# Substitutions in a minibinder against cytochrome P460

The target is cytochrome P460 from Myxococcota.

Target sequence: MPVRRAALAGSVAVLLAACSNQHPESAEALWDELQAADYQAWARAPGYEARRPSATVHGDEVEIFINDVVVEALAGGPLGAWPDGSVVVKDGFEAGEPHIVVAMQKRGDAWFFAEYETSGEVVYSGDPHACTRCHDDGDDGILAFALPQ

Starting binder sequence: SAAKYRALIRYYENLLARLRERQRDRRRRSRRGPRSRDDRAADERLERVIRAVEQRLDQLRQELAAAQ

Predicted structure:
């Protein structure tokens, strides 16, 4: 009588994050929060009151939005670090067309980074070297504007 | 420099106008129905942010006056 071997259950481990997309579910949740908050109606970062040219890898033009935590921090006086819950979102453009969305969210003392296609598909998440190699040189992680003096 | 203070004042004035518009919109919505705990917390946070921006503007205007 033939004996059939049981199929191995093996597909769960394949879902572990690569070095670049470390926390896809957390990045998906962040995307949903940003859409629900209508982040494009948030305050603009200082120096980015309108779309402007960019020399960064995020596109030839950018728009930068900041949540109320960042607004209050900027208005509040000297800080050595951005507060927990700070969120900065950058829309990147190529030749006038939306190209990329990148976000930073302060979680405790560390930044969570995410990069999305305009559809919301997660390309990077967590603290991958693709993000930290530039942002480690920022003012507590932020490159586009300074901590309040 | 006076130019630095004028630029910051412009930034915060425009920001304050948008925050106040958001507050007016939320007040119009609250007249239409009951407010949740989350809605009240959001209203209180917005008021705190507006106050912080107003105080920063007062400080910047004083610093501009001292620099001229």
């Amino acid at each position: 009588m033939p004996v059939r071997r049981a199929a191995l259950a093996g597909s769960v481990a394949v879902l572990l994050a690569a070095c670049s997309n470390q926390h896809p579910e957390s990045a998906e949740a962040l995307w949903d929060e940003l859409q629900a908050a209508d982040y494009q109606a948030w305050a603009r970062a200082p120096g980015y009151e309108a779309r402007r040219p960019s020399a960064t890898v995020h596109g030839d033009e950018v728009e930068i939005f900041i949540n109320d935590v960042v607004v209050e921090a900027l208005a509040g006086g000297p800080l050595g670090a951005w507060p927990d819950g700070s969120v900065v979102v950058k829309d990147g453009f190529e030749a006038g067309e939306p190209h990329i969305v990148v976000a930073m969210q302060k979680r405790g003392d560390a930044w969570f980074f995410a990069e999305y296609e305009t559809s919301g598909e997660v390309v990077y998440s967590g603290d991958p070297h693709a993000c930290t190699r530039c942002h480690d040189d920022g003012d507590d992680g932020i490159l586009a504007f300074a901590l309040p003096q | 420099s006076a130019a630095k203070y004028r630029a910051l004042i412009r930034y915060y004035e425009n920001l304050l106008a948008r925050l106040r518009e958001r507050q007016r919109d939320r007040r119009r919505r609250s007249r239409r129905g009951p407010r949740s705990r989350d809605d009240r917390a959001a209203d209180e946070r917005l008021e705190r942010v507006i106050r912080a921006v107003e105080q920063r503007l007062d400080q910047l205007r004083q610093e501009l006056a001292a620099a001229q």

Every structure and every effect on binding described here is a computer's prediction, not a measurement.

## R18N

Is the R18N mutant predicted to be an upgrade or a downgrade on the starting binder, our first parent?

Result: A large downgrade. R18, on the binder's first helix, hydrogen-bonds to the backbone of target A41. The much shorter asparagine makes no lasting contact, which suggests that it cannot reach that backbone in this setting. The substitution is dropped.

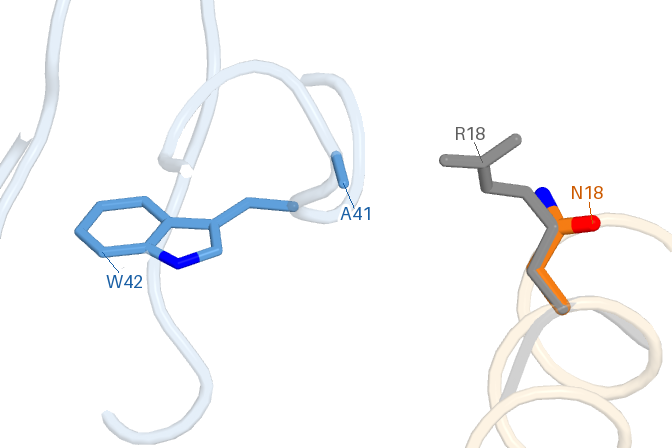
R18N beside target A41 and W42, with the old side chain in gray, the new one in orange and target residues in blue. Each close-up shows one of several predicted models, with close polar atoms joined by dashes; some don't hold up in repeat predictions, and the text doesn't count them.

## Y12L and L19F

Is the mutant with Y12L and L19F, both in the first helix, predicted to be the better binder?

Result: No, it is predicted to be far worse. In the parent, Y12 hydrogen-bonds to the backbone of target L74, while L19 only grazes target D68. The mutant cannot be placed on the target with confidence. Losing the aromatic ring at 12 or adding bulk at 19 could be responsible, and neither substitution is kept.

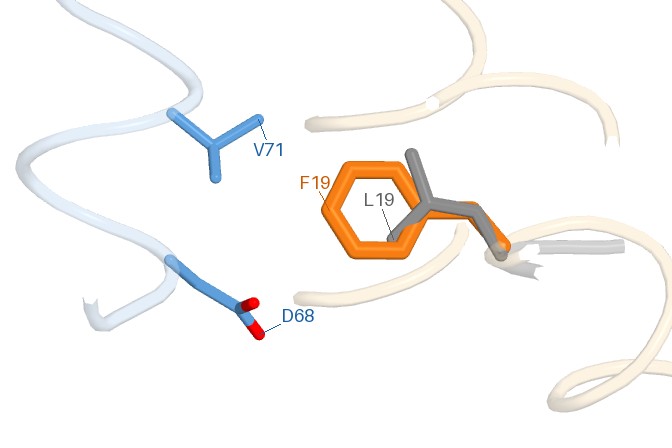
L19F near target D68 and V71.

## Y12W

Say we engineer Y12W into the binder. Should we expect a gain, a loss or no real change in binding?

Result: A predicted gain. The tyrosine's hydrogen bond to the backbone of target L74 gives way to a tryptophan lying against target L74 and A75. These helical residues have nonpolar side chains, so covering them with a broad ring plausibly outweighs the lost bond. This mutant becomes the parent.

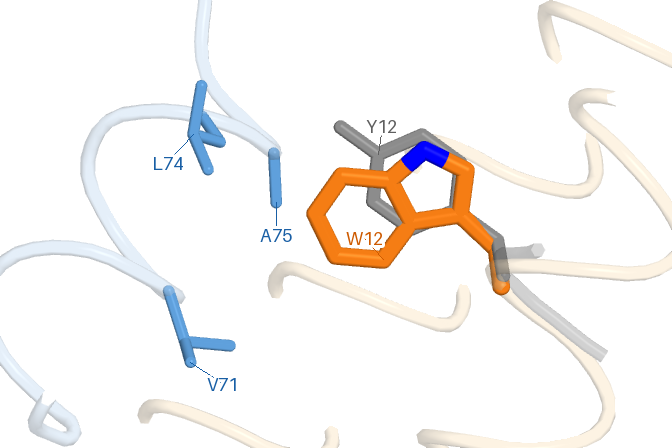
Y12W with target V71, L74 and A75.

## Y11Q

Would Y11Q hurt how the binder is modelled to stick to the target?

Result: Yes, it is predicted to hurt badly. Y11, on the first helix, hydrogen-bonds to the backbone of target R44 and rests against A45, P46 and E49 in the same loop. With glutamine, no reliable binding arrangement emerges. Glutamine can form hydrogen bonds but lacks tyrosine's reach and flat face, which this loop probably needs. Y11 stays.

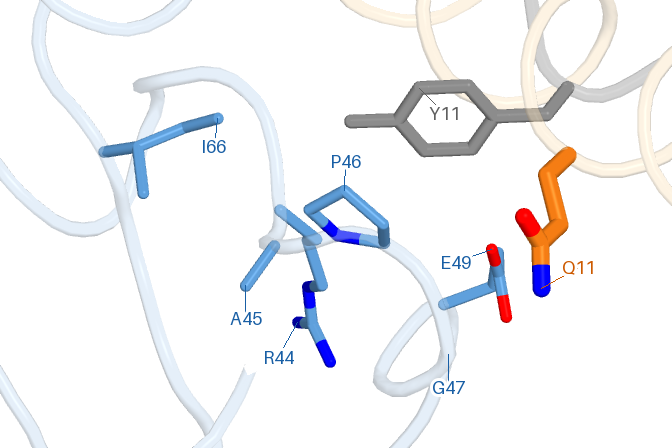
Y11Q beside target R44, A45, P46, G47, E49 and I66.

## R18N on the W12 parent

With W12 in place, would R18N be expected to mature affinity?

Result: No, it sharply erodes predicted affinity. Once again, arginine's hydrogen bond to the backbone of target A41 disappears, and asparagine finds no stable partner. The tryptophan does not make up for it, and the parent keeps R18.

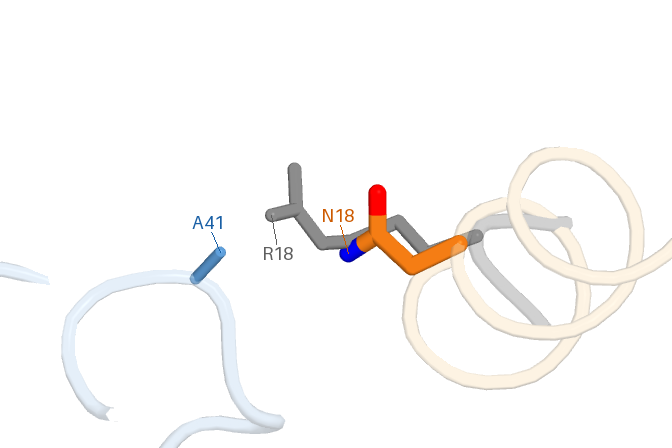
R18N next to target A41.

## R22K and V53Y

For predicted binding, is the mutant with R22K and V53Y an upgrade or a downgrade?

Result: A steep downgrade. In the parent, R22 on the first helix forms a salt bridge with target D68, and V53 on the second lightly brushes target V71 and A75. The mutant's position on the target is uncertain. Lysine keeps the charge but loses arginine's forked tip, while tyrosine may crowd the target's helix. Either could explain the loss, and both are discarded.

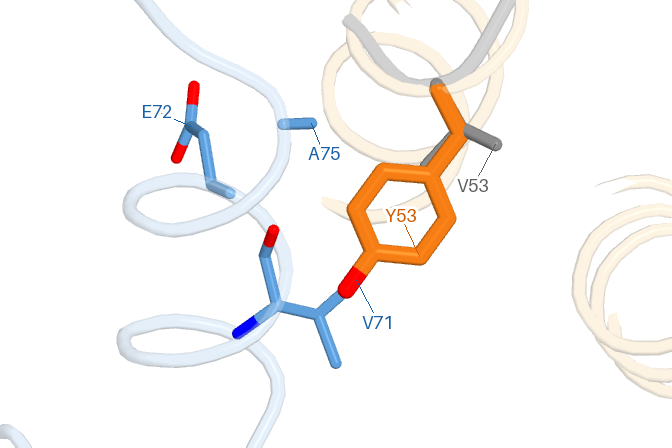
V53Y, laid onto the parent's pose, with target V71, E72 and A75.

## R48Q and V49A

Is the mutant with R48Q and V49A, both in the second helix, predicted to bind better?

Result: No, it is predicted to bind much worse. Binder R48 lies against target E72 and forms a salt bridge with it, whereas neutral glutamine hardly meets it. Binder V49 nestles against target D68, V71 and E72, but alanine keeps only D68.

New contacts appear, from binder R18 to the backbone of target Q40 and from binder A52 to target E72, yet they apparently do not compensate. The lost charge pairing and the thinner packing may both matter. The parent stands.

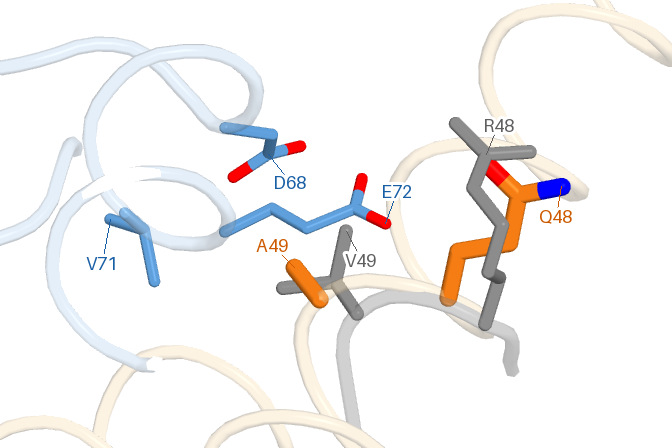
R48Q and V49A facing target D68, V71 and E72.

## Y11H

Say we put Y11H into the binder. Is the prediction a gain, a loss or no real change?

Result: A large loss. The parent's Y11 bonds to the backbone of target R44 and covers A45, P46 and E49, but the histidine mutant has no dependable placement. Histidine is aromatic, though smaller and more polar. Taken with Y11Q, this suggests that the loop needs tyrosine's particular combination of ring and hydroxyl, so Y11 remains.

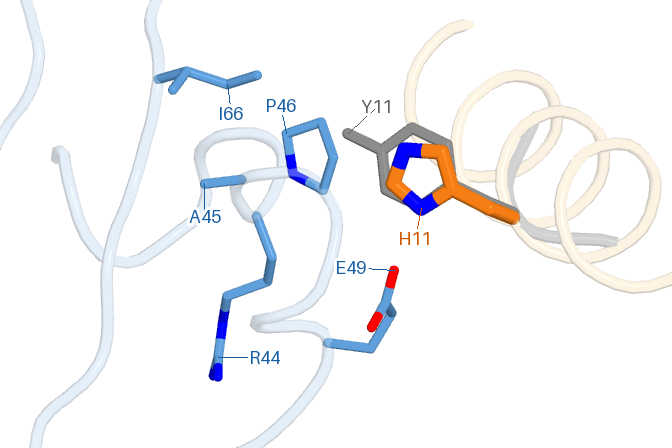
Y11H beside target R44, A45, P46, E49 and I66.

## L15V and R18N

Would L15V together with R18N be predicted to hurt the binder's hold on the target?

Result: No, the pair should actually help. L15, on the first helix, contacts target A43 and V71, and the smaller valine keeps only A43. N18 now makes the hydrogen bond to the backbone of target A41 that R18 made.

One possible reading is that a smaller residue at 15 lets the helix settle close enough for asparagine to reach, which would fit the losses seen with R18N alone. L15V is not tried by itself, so the credit belongs to the pair. Both substitutions join W12 in the new parent.

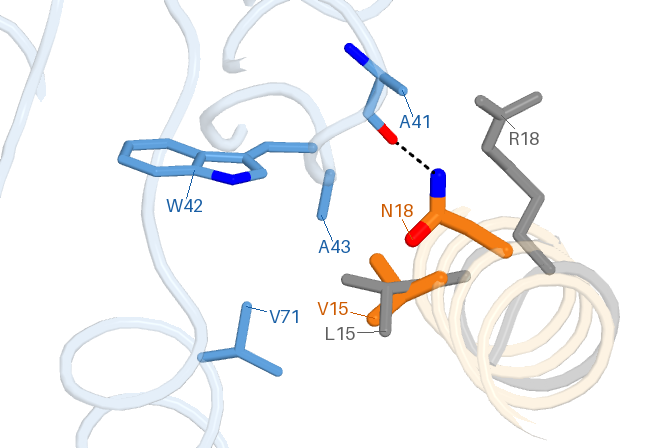
L15V and R18N with target A41, W42, A43 and V71.

## D58V

Would D58V count as an affinity-maturing substitution in the model?

Result: No, predicted affinity stays flat. Neither aspartate nor valine at this second-helix position holds a contact with the target, so the added nonpolar surface has no evident partner. D58 is retained.

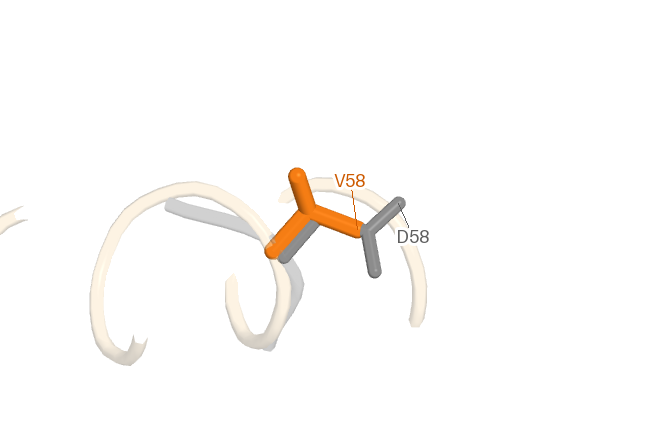
D58V, with no target residue close enough to be drawn.

## A3E and R26A

Is the mutant with A3E and R26A a predicted upgrade or downgrade?

Result: Neither; it is a sideways move. Both first-helix positions lack persistent target contacts before and after. The binder becomes less positive, apparently without consequence at these sites, and the parent is unchanged.

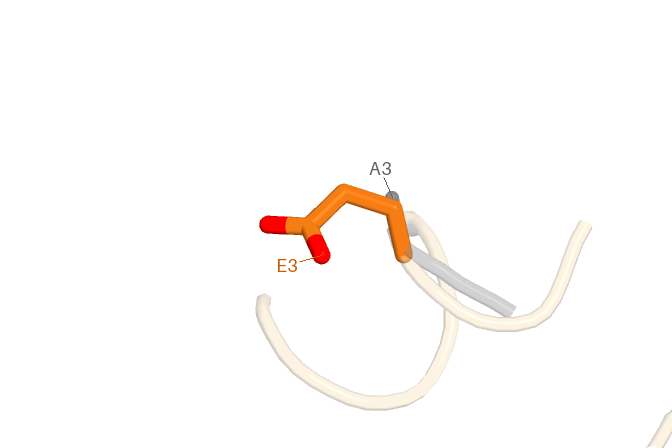
A3E, with no target residue near enough to show.

## L46I

Is the L46I mutant predicted to be the better binder?

Result: No, it is predicted to be comparable. Leucine at this second-helix position just skims target D68, and so does isoleucine. Such a marginal contact probably cannot distinguish two nonpolar side chains of equal size. L46 stays.

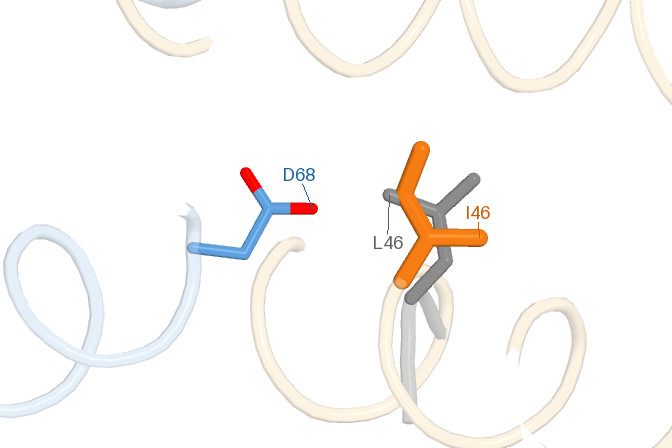
L46I near target D68.

## A3E

Say we introduce A3E alone. Gain, loss or no real change in computed binding?

Result: No real change. Near the binder's N-terminus, neither alanine nor glutamate engages the target. This agrees with the earlier pairing with R26A, and the substitution is not carried forward.

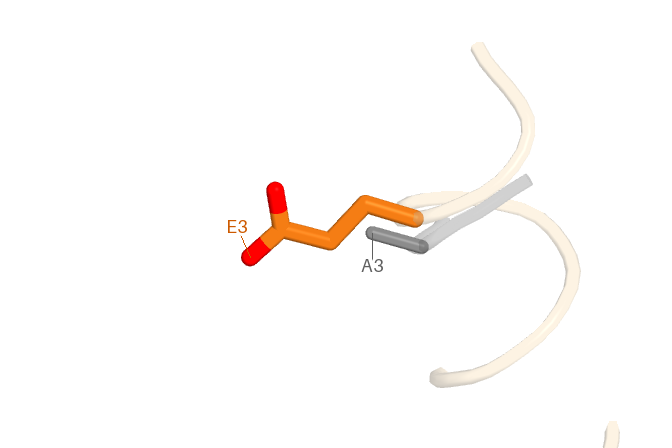
A3E, with no target residue within drawing range.

## V15A

Would V15A be expected to weaken the binder's grip?

Result: Yes, it is predicted to hurt. V15 sits against target A43, while alanine has no consistent contact. Smaller is therefore not always better here: valine seems short enough to suit N18, yet large enough to meet the target's loop. The parent keeps V15.

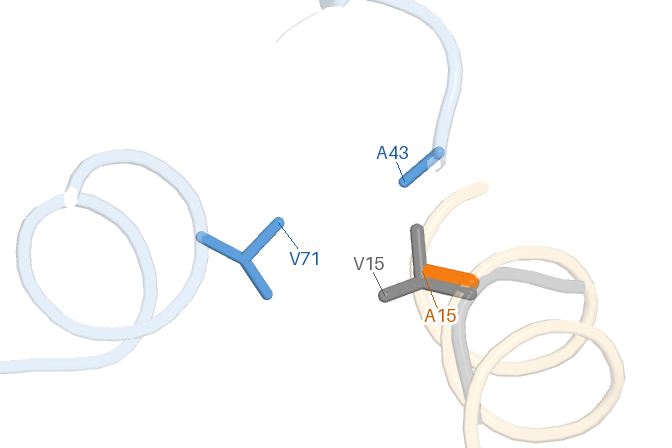
V15A with target A43 and V71.

## D38A

Would D38A be predicted to mature affinity?

Result: No, computed affinity stays about level. Position 38, in the binder's second helix, makes no sustained target contact as aspartate or alanine, which likely explains why removing the charge matters little. D38 remains.

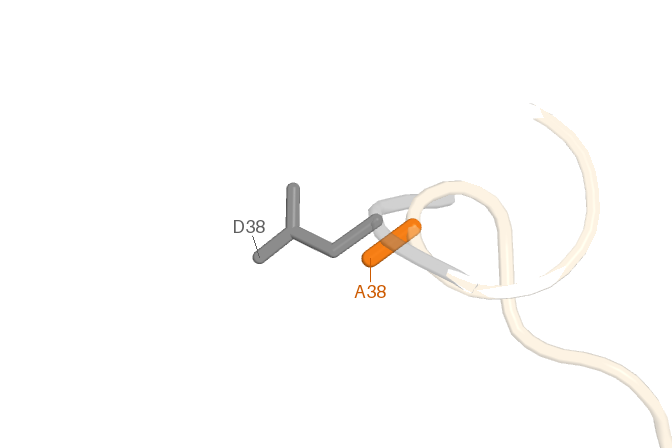
D38A, with no target residue close enough to appear.

## A2V and A7T

For predicted binding, is the mutant with A2V and A7T an upgrade or a downgrade?

Result: Neither; it performs about like the parent. Both substitutions add branched side chains early in the first helix, where neither old nor new residues settle against the target. They are not adopted.

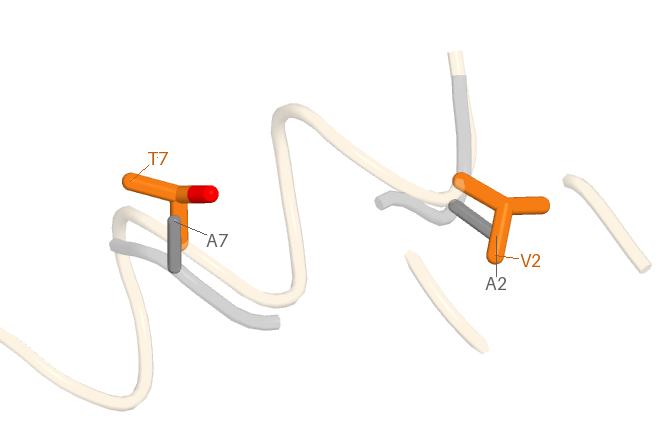
A2V and A7T, with no target residue near enough to be drawn.

## The overall best design

The best design carries Y12W, L15V and R18N. It is predicted to bind far better than the starting binder, and its interface is modelled with confidence.

Final binder sequence: SAAKYRALIRYWENVLANLRERQRDRRRRSRRGPRSRDDRAADERLERVIRAVEQRLDQLRQELAAAQ

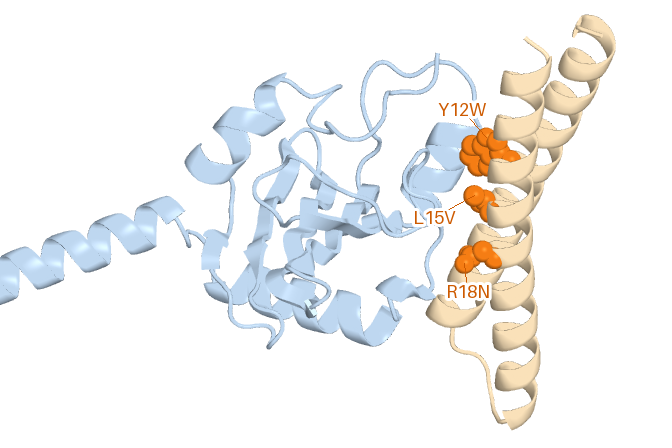
The final complex, with the target in pale blue, the binder in pale orange and the side chains that differ from the start as orange spheres.

## What this target wants from a binder

Along the binder's first helix, the predictions favor tyrosine at 11, bonding to the backbone of target R44 and covering the adjoining loop, and tryptophan at 12, over nonpolar target L74 and A75. They favor valine at 15, against target A43, paired with asparagine at 18, which bonds to the backbone of target A41.

The target's acidic D68 and E72 are met by binder R22 and R48. Binder V49 fits against target V71 and E72, and binder R56 lies on target A75. These residues look worth keeping, although 22, 48 and 49 are changed only in double mutants and 56 is untested.

The predictions argue against glutamine or histidine at 11, alanine at 15, and asparagine at 18 while leucine remains at 15. They also disfavor the pairs Y12L with L19F, R22K with V53Y, and R48Q with V49A. The substitutions tried at binder positions 2, 3, 7, 26, 38, 46 and 58, which have little or no target contact, appear tolerated but bring no predicted gain.